# Editing a nanobody against a DUF3140 protein

The target was a DUF3140 domain-containing protein from a Nocardioides species.

Target sequence: MAESHISDELWQEFHEVVNMTSRELSDWLRTDATQEDGQLVEPDSVLPEHEIGTQVVAILAKRRTDLTPDDVDTMQQVVDQVRTIRGDEPEPEAYDDDLRRTLMLFGHDPLKPAGA

Starting nanobody, numbered sequentially along the chain: QVQLQESGGGSVQAGGSLRLSCVASGSFVFLYTMDWYRQAPGKQRELVAGISHFGRTNYGDFVKGRFTISRDNAKNTVYLQMDSLKPEDTAVYYCAASQPLAGSRSPQYWGHGTQVTVSS

Predicted structure:
């Protein structure tokens, strides 16, 4: 019944887009949260901009059969946002530090090379 | 779709202060770069201040430390504190937003503007 919540297409797209493991993303979100980019935050705090990445970490820890309708909505949003932000720009030079950090909030590191 | 609503405009004497607010609504607006622009009658629209979602700020040269941009991502709101106001600051002030896009630099969304009038 959980497979009726998510199409095979979305499942595949999400895992293509999210190229960070749950541990990598969780660790990165904690590191990013302790940086003082205009705000002081406690470690383990969830900044508003980190909410989607925290949800992705939780989704990556679930079996496909355990996904909720809210999880599926989150997965669709992640795919849509990463595709929108990247557009058709394959080259690493198109991704400065701010844009890379933005994509990493969704679990996508645009500088991970194919086959690396 | 993103919508921007400015507030806080009005009339003030030279040397006075105003604080403008812009509330953003829409999906993922907390990731957007937020800017204030202004336009006086017969002049081109010009950048006043901008702030990235990471808090990096920039200012138009004419600001000279008189204005401060800030944001509260929990409220999806950007602020412009305007101090030491001069009559030449009289203009319509617009909030603008730029979606993070590879290769794009221009704002995609604009508010309706709020009038600021500074009397001598």
């Amino acid at each position: 019944m959980a497979e009726s919540h998510i199409s095979d297409e979305l499942w595949q797209e999400f895992h293509e887009v999210v190229n960070m493991t749950s541990r990598e993303l969780s660790d990165w979100l904690r590191t990013d949260a302790t940086q003082e980019d205009g705000q002081l935050v406690e470690p383990d705090s969830v900044l508003p901009e980190h909410e989607i990445g925290t949800q992705v970490v939780a989704i990556l820890a679930k079996r496909r059969t355990d996904l909720t309708p809210d999880d599926v909505d989150t997965m669709q949003q992640v795919v849509d946002q990463v595709r929108t932000i990247r557009g058709d720009e394959p080259e690493p030079e198109a991704y400065d530090d701010d844009l890379r950090r933005t994509l990493m909030l969704f679990g996508h590191d645009p500088l991970k090379p194919a086959g690396a | 779709q993103v919508q921007l609503q400015e507030s806080g405009g009005g009339s003030v004497q030279a040397g006075g202060s105003l604080r403008l607010s812009c509330v953003a609504s829409g999906s993922f607006v907390f990731l957007y770069t937020m800017d204030w622009y202004r336009q006086a009658p017969g002049k081109q629209r010009e950048l006043v201040a901008g702030i990235s979602h990471f808090g990096r700020t920039n200012y138009g040269d004419f600001v000279k430390g008189r204005f401060t941009i800030s944001r509260d991502n929990a409220k999806n709101t950007v602020y412009l504190q305007m101090d030491s106001l001069k009559p030449e600051d009289t203009a319509v002030y617009y909030c603008a937003a730029s979606q993070p896009l590879a290769g794009s630099r221009s704002p995609q969304y604009w508010g309706h503007g709020t009038q600021v009038t500074v009397s001598s």

Every structure and binding outcome here was predicted by computer rather than measured.

## 1. Mutant H53T/F54N

H53T/F54N appeared to impair predicted binding severely, leaving the starting design as the running best. In the binder's CDR2 loop, His53 had hydrogen-bonded to target Thr102, while Phe54 lay against target Asp98 and Arg101. The mutant could not be placed reliably, perhaps because two small polar side chains covered less surface than the rings.

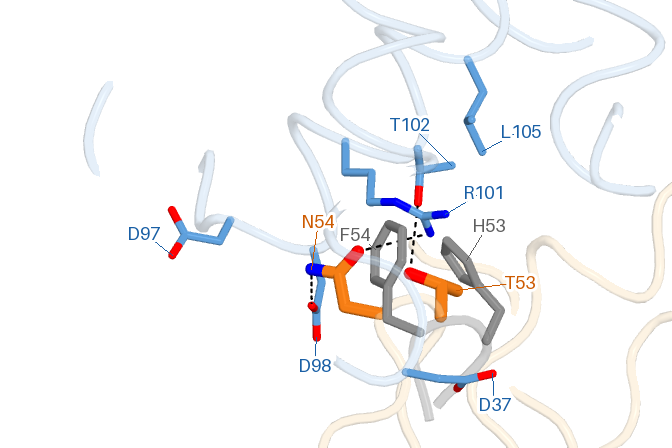
H53T/F54N, with old side chains in gray, new ones in orange, and target residues including Asp98, Arg101 and Thr102 in blue. In every panel, a dashed line is a polar contact in that particular model; only those that persist from model to model count as bonds in the text.

## 2. Mutant F28W/S104R

With F28W/S104R applied, predicted binding was enhanced, and both edits entered the running best. In CDR1, Trp28 met the same target residues as phenylalanine had: Ile52, Gln77, Gln81 and Phe106. CDR3 position 104 made no consistent contact before or after, and binder His53 lost its packing against target Thr102, so the contacts did not explain the gain.

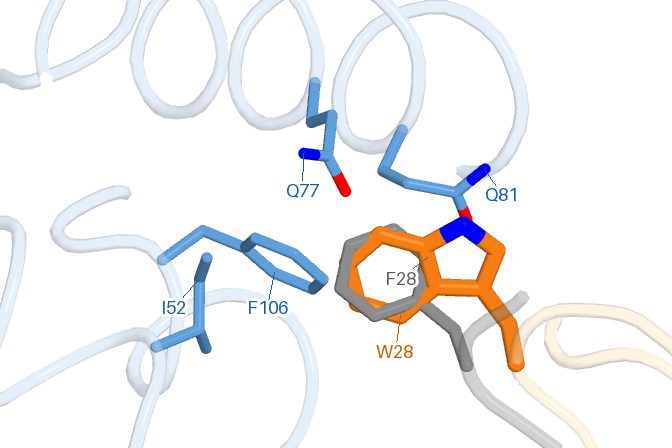
F28W beside target Ile52, Gln77, Gln81 and Phe106.

## 3. Mutant F54M/R105Y

The predicted binding verdict on F54M/R105Y: much worse. Binder Phe54 had covered target Asp98, Arg101, Thr102 and Leu105, and binder Arg105 had formed a salt bridge with target Asp96. No dependable binding mode emerged, and losing either the flat ring or the charge pair could have been responsible.

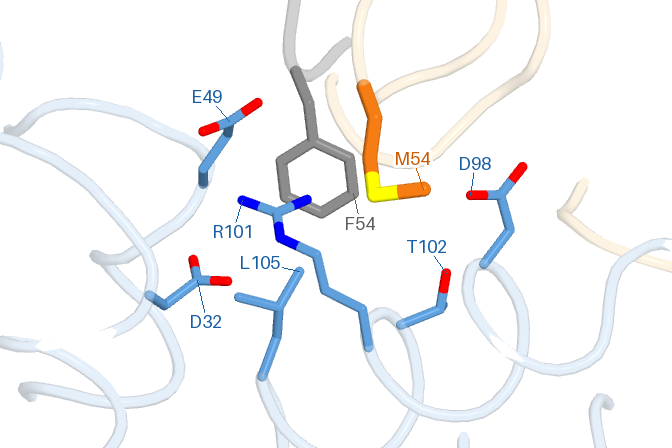
F54M near target Asp98, Arg101, Thr102 and Leu105.

## 4. Mutant L101V/A102I

After L101V/A102I, modelled binding deteriorated sharply. In CDR3, Leu101 had rested on target Thr84. Its neighbour Ala102 had nestled against target Arg86, Glu89 and Tyr95, with a backbone-to-backbone hydrogen bond to Ile85. Both new side chains branch close to the backbone and may have disturbed that close approach, though the mutant's placement was too uncertain to tell.

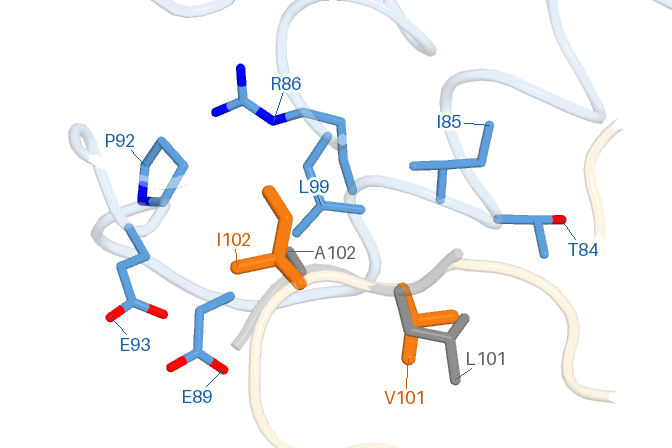
L101V/A102I near target Thr84, Ile85, Arg86 and Glu89.

## 5. Mutant L31D/F54W

L31D/F54W appeared to weaken predicted binding greatly. Leu31 in CDR1 had packed against target Thr102 and Phe106, a largely nonpolar spot where burying a charge should be costly. Tryptophan might also have crowded the site of binder Phe54. There was no trustworthy complex to separate these explanations.

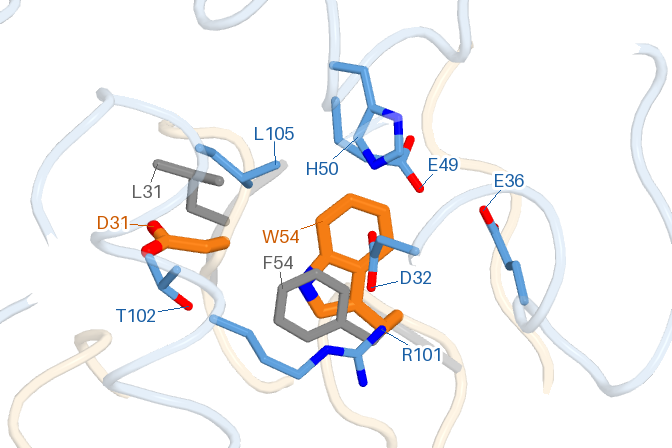
L31D/F54W overlaid on the earlier design's pose, near target Arg101, Thr102 and Leu105.

## 6. Mutant S52E/G103L

With S52E/G103L applied, binding was predicted to fall steeply. Binder Ser52 had only grazed target Asp98, as had binder Gly103 with target Ala94. The mutant found no convincing fit. Glutamate may have repelled Asp98, or leucine may have taken away room and flexibility that CDR3 needed.

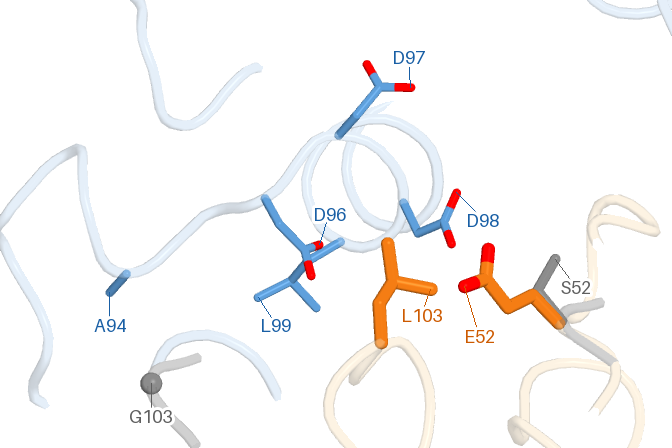
S52E/G103L superimposed on the earlier design's pose, near target Ala94 and Asp98.

## 7. Mutant F54P/R56Y

The computed verdict on F54P/R56Y: far weaker binding. Binder Arg56 had formed salt bridges with target Asp97 and Asp98, despite sitting near the target's positive Arg101. Tyrosine could not supply that charge, while proline removed the aromatic ring at binder position 54 and constrained the backbone. Either might explain why the complex was left uncertain.

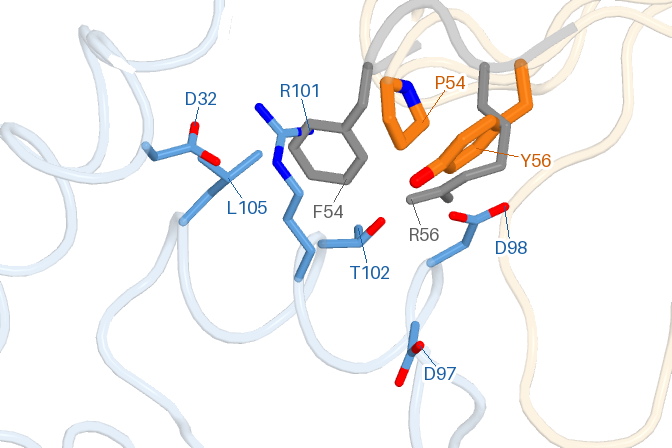
F54P/R56Y near target Asp97, Asp98 and Arg101.

## 8. Mutant L31E/L101Y

Predicted binding after L31E/L101Y deteriorated greatly. The binder gave up Leu31, which had met target Thr102 and Phe106, and Leu101, which had met target Thr84. No reliable arrangement remained. An acid at position 31 was again a plausible culprit, but so was the bulkier tyrosine.

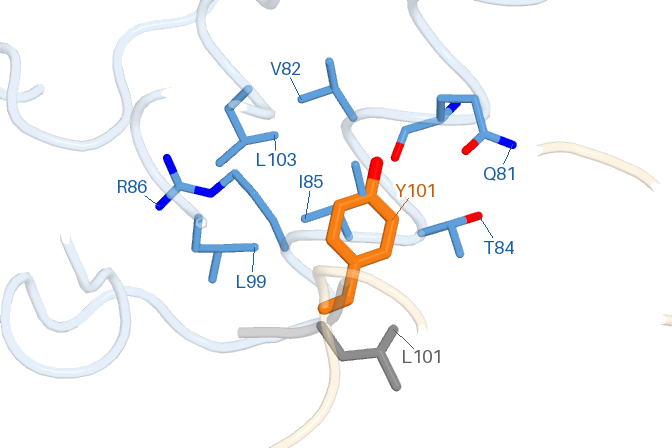
L101Y laid onto the earlier design's pose, near target Thr84 and Ile85.

## 9. Mutant L31V/H53M

L31V/H53M appeared to do heavy damage to modelled binding. Valine is shorter than leucine and may have struggled to reach target Thr102 and Phe106. Methionine lacks the ring nitrogens of binder His53, which had hydrogen-bonded to that threonine. Both explanations stayed tentative, since the mutant had no well-defined position on the target.

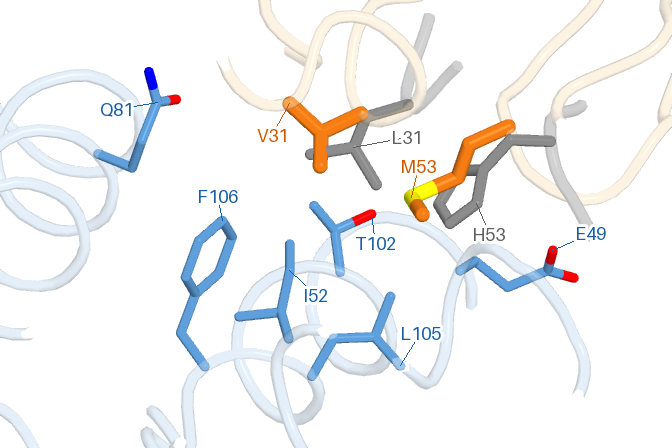
L31V/H53M near target Thr102, Leu105 and Phe106.

## 10. Mutant F54R/P107E

With F54R/P107E applied, computed binding improved, and the pair joined F28W/S104R in the running best. Binder Arg54 kept phenylalanine's packing on target Asp98 and Arg101, gave up Thr102 and Leu105, and added a hydrogen bond to Gln35. Arginine offers a long stem for packing and a positive tip, and nearby acids may have offset its closeness to target Arg101.

Binder Ser52 also gained a hydrogen bond to target Asp98, and binder His53 gained a hydrogen bond and packing with target Arg101. Binder Arg56 no longer sat near that like charge, though binder Pro100 lost its packing on target Thr102. Position 107 in CDR3 made no lasting contact as either residue, which pointed toward F54R without isolating it.

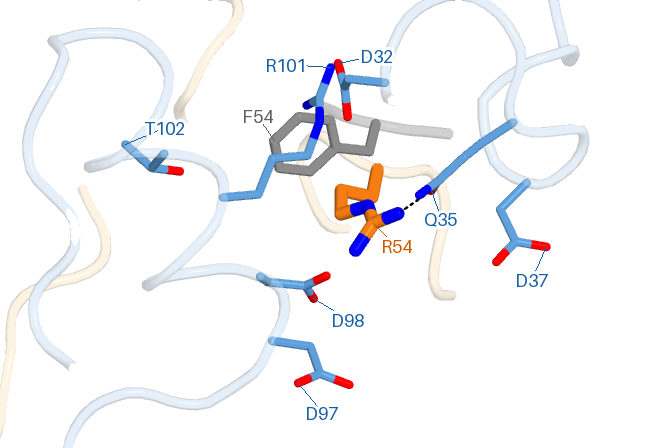
F54R among target Asp32, Gln35, Asp98 and Arg101.

## 11. Mutant W28F/H53I

The predicted binding verdict on W28F/H53I: improved, so the running best now carried H53I/F54R/S104R/P107E. The binder's restored Phe28 kept the same partners as tryptophan. Its Ile53 packed against target Asp98, replacing histidine's hydrogen bonds to target Arg101, Thr102 and the Asp98 backbone. Binder Phe30 gained packing on target Leu105, while binder Ser52 lost its hydrogen bond. Nonpolar fit may have mattered more here than polar bonds, which must compete with water, but neither edit was tested alone.

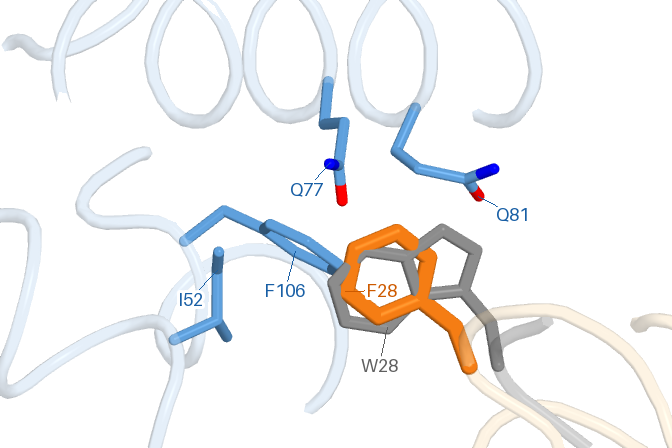
W28F beside target Ile52, Gln77, Gln81 and Phe106.

## 12. Mutant F28W/F30S

F28W/F30S appeared to impair predicted binding badly. Binder Trp28 retained the existing packing and added a hydrogen bond to target Gln77. Binder Ser30, however, only brushed target Glu49, whereas phenylalanine had covered both Glu49 and Leu105. Since an earlier running best had accommodated Trp28, the missing ring at position 30 was the likelier cause.

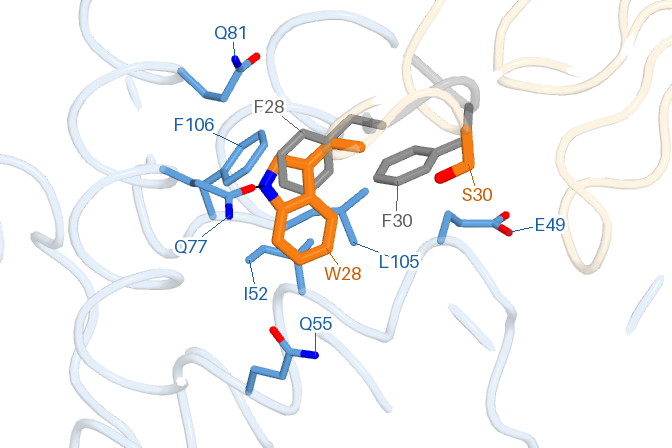
F28W/F30S near target Glu49, Gln77 and Leu105.

## 13. Mutant F30G/L31S

With F30G/L31S applied, expected binding was greatly reduced. These edits stripped CDR1 of the hydrophobic side chains that had covered target Glu49, Leu105, Thr102 and Phe106. The mutant could not be positioned with confidence, consistent with this pair helping to anchor the loop.

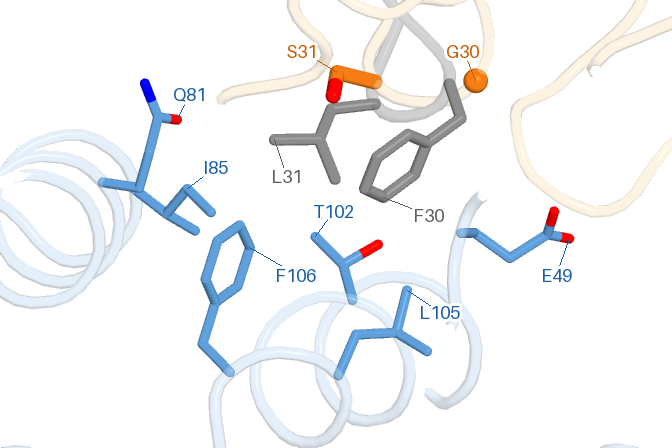
F30G/L31S overlaid on the earlier design's pose, near target Glu49, Thr102, Leu105 and Phe106.

## 14. Mutant F28L/A102T

The modelled verdict on F28L/A102T: much poorer binding. Binder Leu28 reached only target Ile52, losing Gln77, Gln81 and Phe106. The binder's new Thr102 kept alanine's contacts and added target Leu99, plus hydrogen bonds to the Ile85 and Arg86 backbone. Binder Arg104, however, lost the hydrogen bonds it had made in the running best to the backbone of target Thr84 and Ile85. The gains, including a salt bridge from binder Arg54 to target Asp98, apparently could not cover these losses.

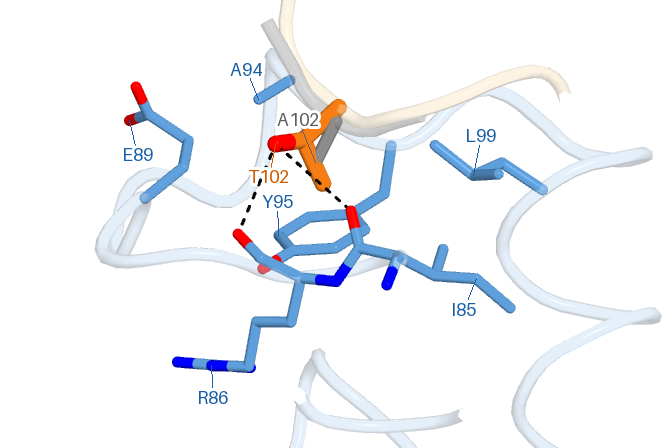
A102T near target Ile85, Arg86, Glu89 and Tyr95.

## 15. Mutant I53V/L101S

After I53V/L101S, predicted binding dropped steeply. Binder Val53 only skimmed target Asp98, where isoleucine had packed, and binder Ser101 lost leucine's packing on target Thr84 and Ile85. The binder's Arg104 hydrogen bonds also vanished, as did its Phe30 contact with target Leu105. Although binder Pro100 picked up target Ile85, the shorter side chains seemed to loosen the wider interface.

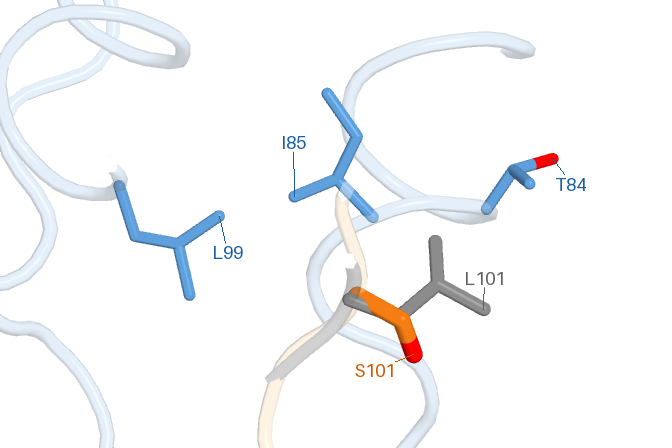
L101S beside target Thr84, Ile85 and Leu99.

## 16. Mutant L31D/G103K

L31D/G103K appeared to weaken computed binding severely, leaving no credible complex. Aspartate again replaced the leucine facing target Thr102 and Phe106. Lysine replaced a glycine that had lightly touched target Glu89 and Ala94, and any attraction to Glu89 was presumably outweighed by added bulk or the loss of binder Leu31.

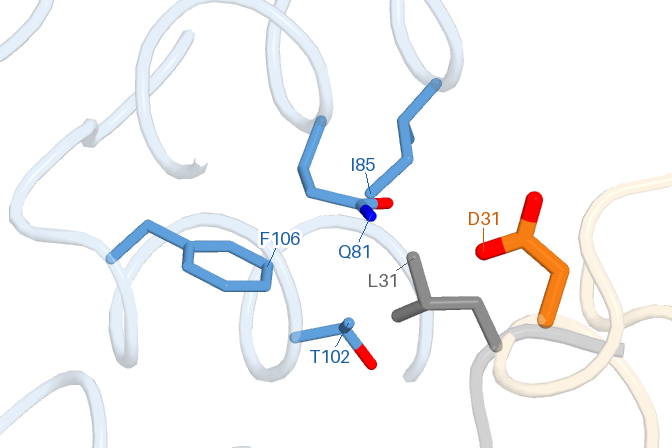
L31D near target Gln81, Ile85, Thr102 and Phe106.

## 17. Mutant A102V/R104N

With A102V/R104N applied, predicted binding was reduced. Binder Val102 preserved alanine's contacts and added packing on target Ile85 and Ala94. Binder Asn104 lost arginine's hydrogen bonds to the target's Thr84 and Ile85 backbone, probably for lack of reach. Binder Arg105 picked up a bond to Ile85, while binder Arg54 lost its packing on target Asp98. The result suggested a role for Arg104, though valine may also have contributed to the drop.

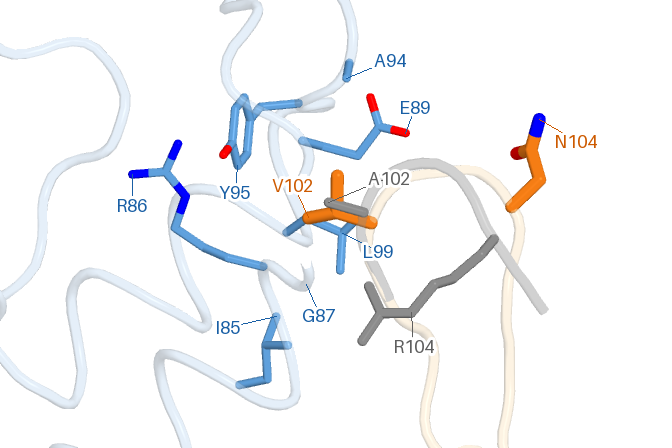
A102V/R104N near target Ile85, Arg86, Ala94 and Tyr95.

## 18. Mutant I53F/R54F

The predicted binding verdict on I53F/R54F: worse. Binder Phe53 left target Asp98 for Glu49 and Leu105, possibly competing with binder Phe30, which lost its own Leu105 contact. Binder Phe54 still lay against target Asp98 and Arg101, but could not make the salt bridge to target Asp32 that arginine had formed in the running best.

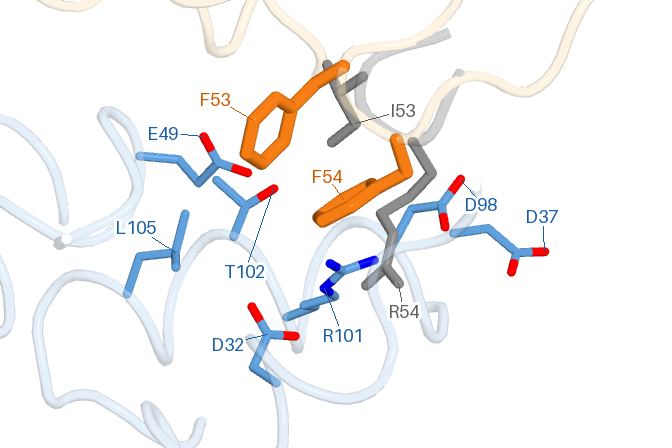
I53F/R54F near target Asp32, Glu49, Asp98 and Leu105.

## 19. Mutant L31I/R54Y

Modelled binding after L31I/R54Y deteriorated sharply. Binder Ile31 kept target Thr102 but exchanged Phe106 for Gln81. Binder Tyr54 packed on target Glu36, Asp98 and Arg101 without the Asp32 salt bridge. The binder also lost its Ile53 packing and its Arg104 bond to target Ile85. Both leucine's shape and arginine's charge may have mattered.

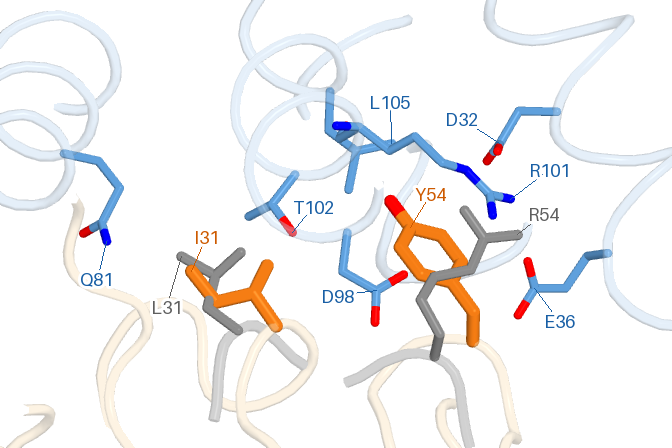
L31I/R54Y near target Asp32, Glu36, Gln81 and Thr102.

## What this target wants from a binder

The best design overall was mutant 11, carrying H53I/F54R/S104R/P107E, and it was predicted to bind far better than the starting nanobody.

Final sequence: QVQLQESGGGSVQAGGSLRLSCVASGSFVFLYTMDWYRQAPGKQRELVAGISIRGRTNYGDFVKGRFTISRDNAKNTVYLQMDSLKPEDTAVYYCAASQPLAGRRSEQYWGHGTQVTVSS

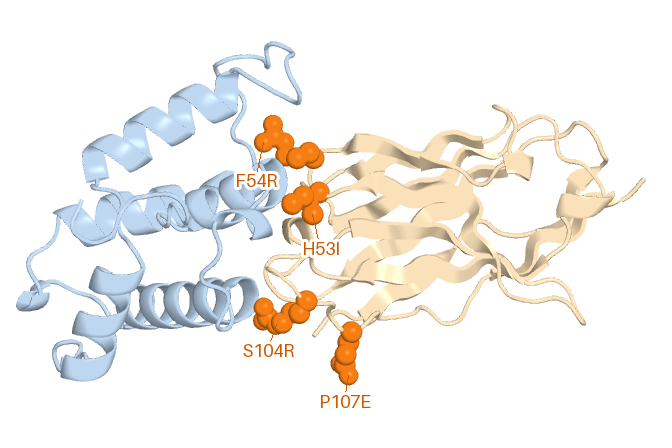
The whole final complex, with the target in pale blue, the binder in pale orange, and side chains that differ from the start as orange spheres.

The predictions favored a binder that engaged this mostly helical site with all three loops. In CDR1, that meant an aromatic ring at position 28 against target Ile52, Gln77, Gln81 and Phe106, phenylalanine at 30 against target Glu49 and Leu105, and leucine at 31 against target Thr102 and Phe106. Every mutant that replaced Leu31 fared far worse, though each carried a second edit.

In CDR2, they favored isoleucine at 53 against target Asp98, with arginines at 54 and 56 pairing with target Asp32 and Asp98, respectively. In CDR3, they favored leucine at 101 on target Thr84 and Ile85, a small alanine at 102 bonded backbone to backbone with Ile85, and a long arginine at 104 reaching the target's backbone. Binder Gln99 hydrogen-bonded to target Gln81 but was never varied, and binder Glu107 had no clear interface role.

The predictions argued against shrinking the binder's hydrophobic anchors, placing acids at its positions 31 or 52, enlarging its Ala102 or Gly103, and removing its salt-bridging arginines. Because all edits came in pairs, these preferences remain inferences about any single position.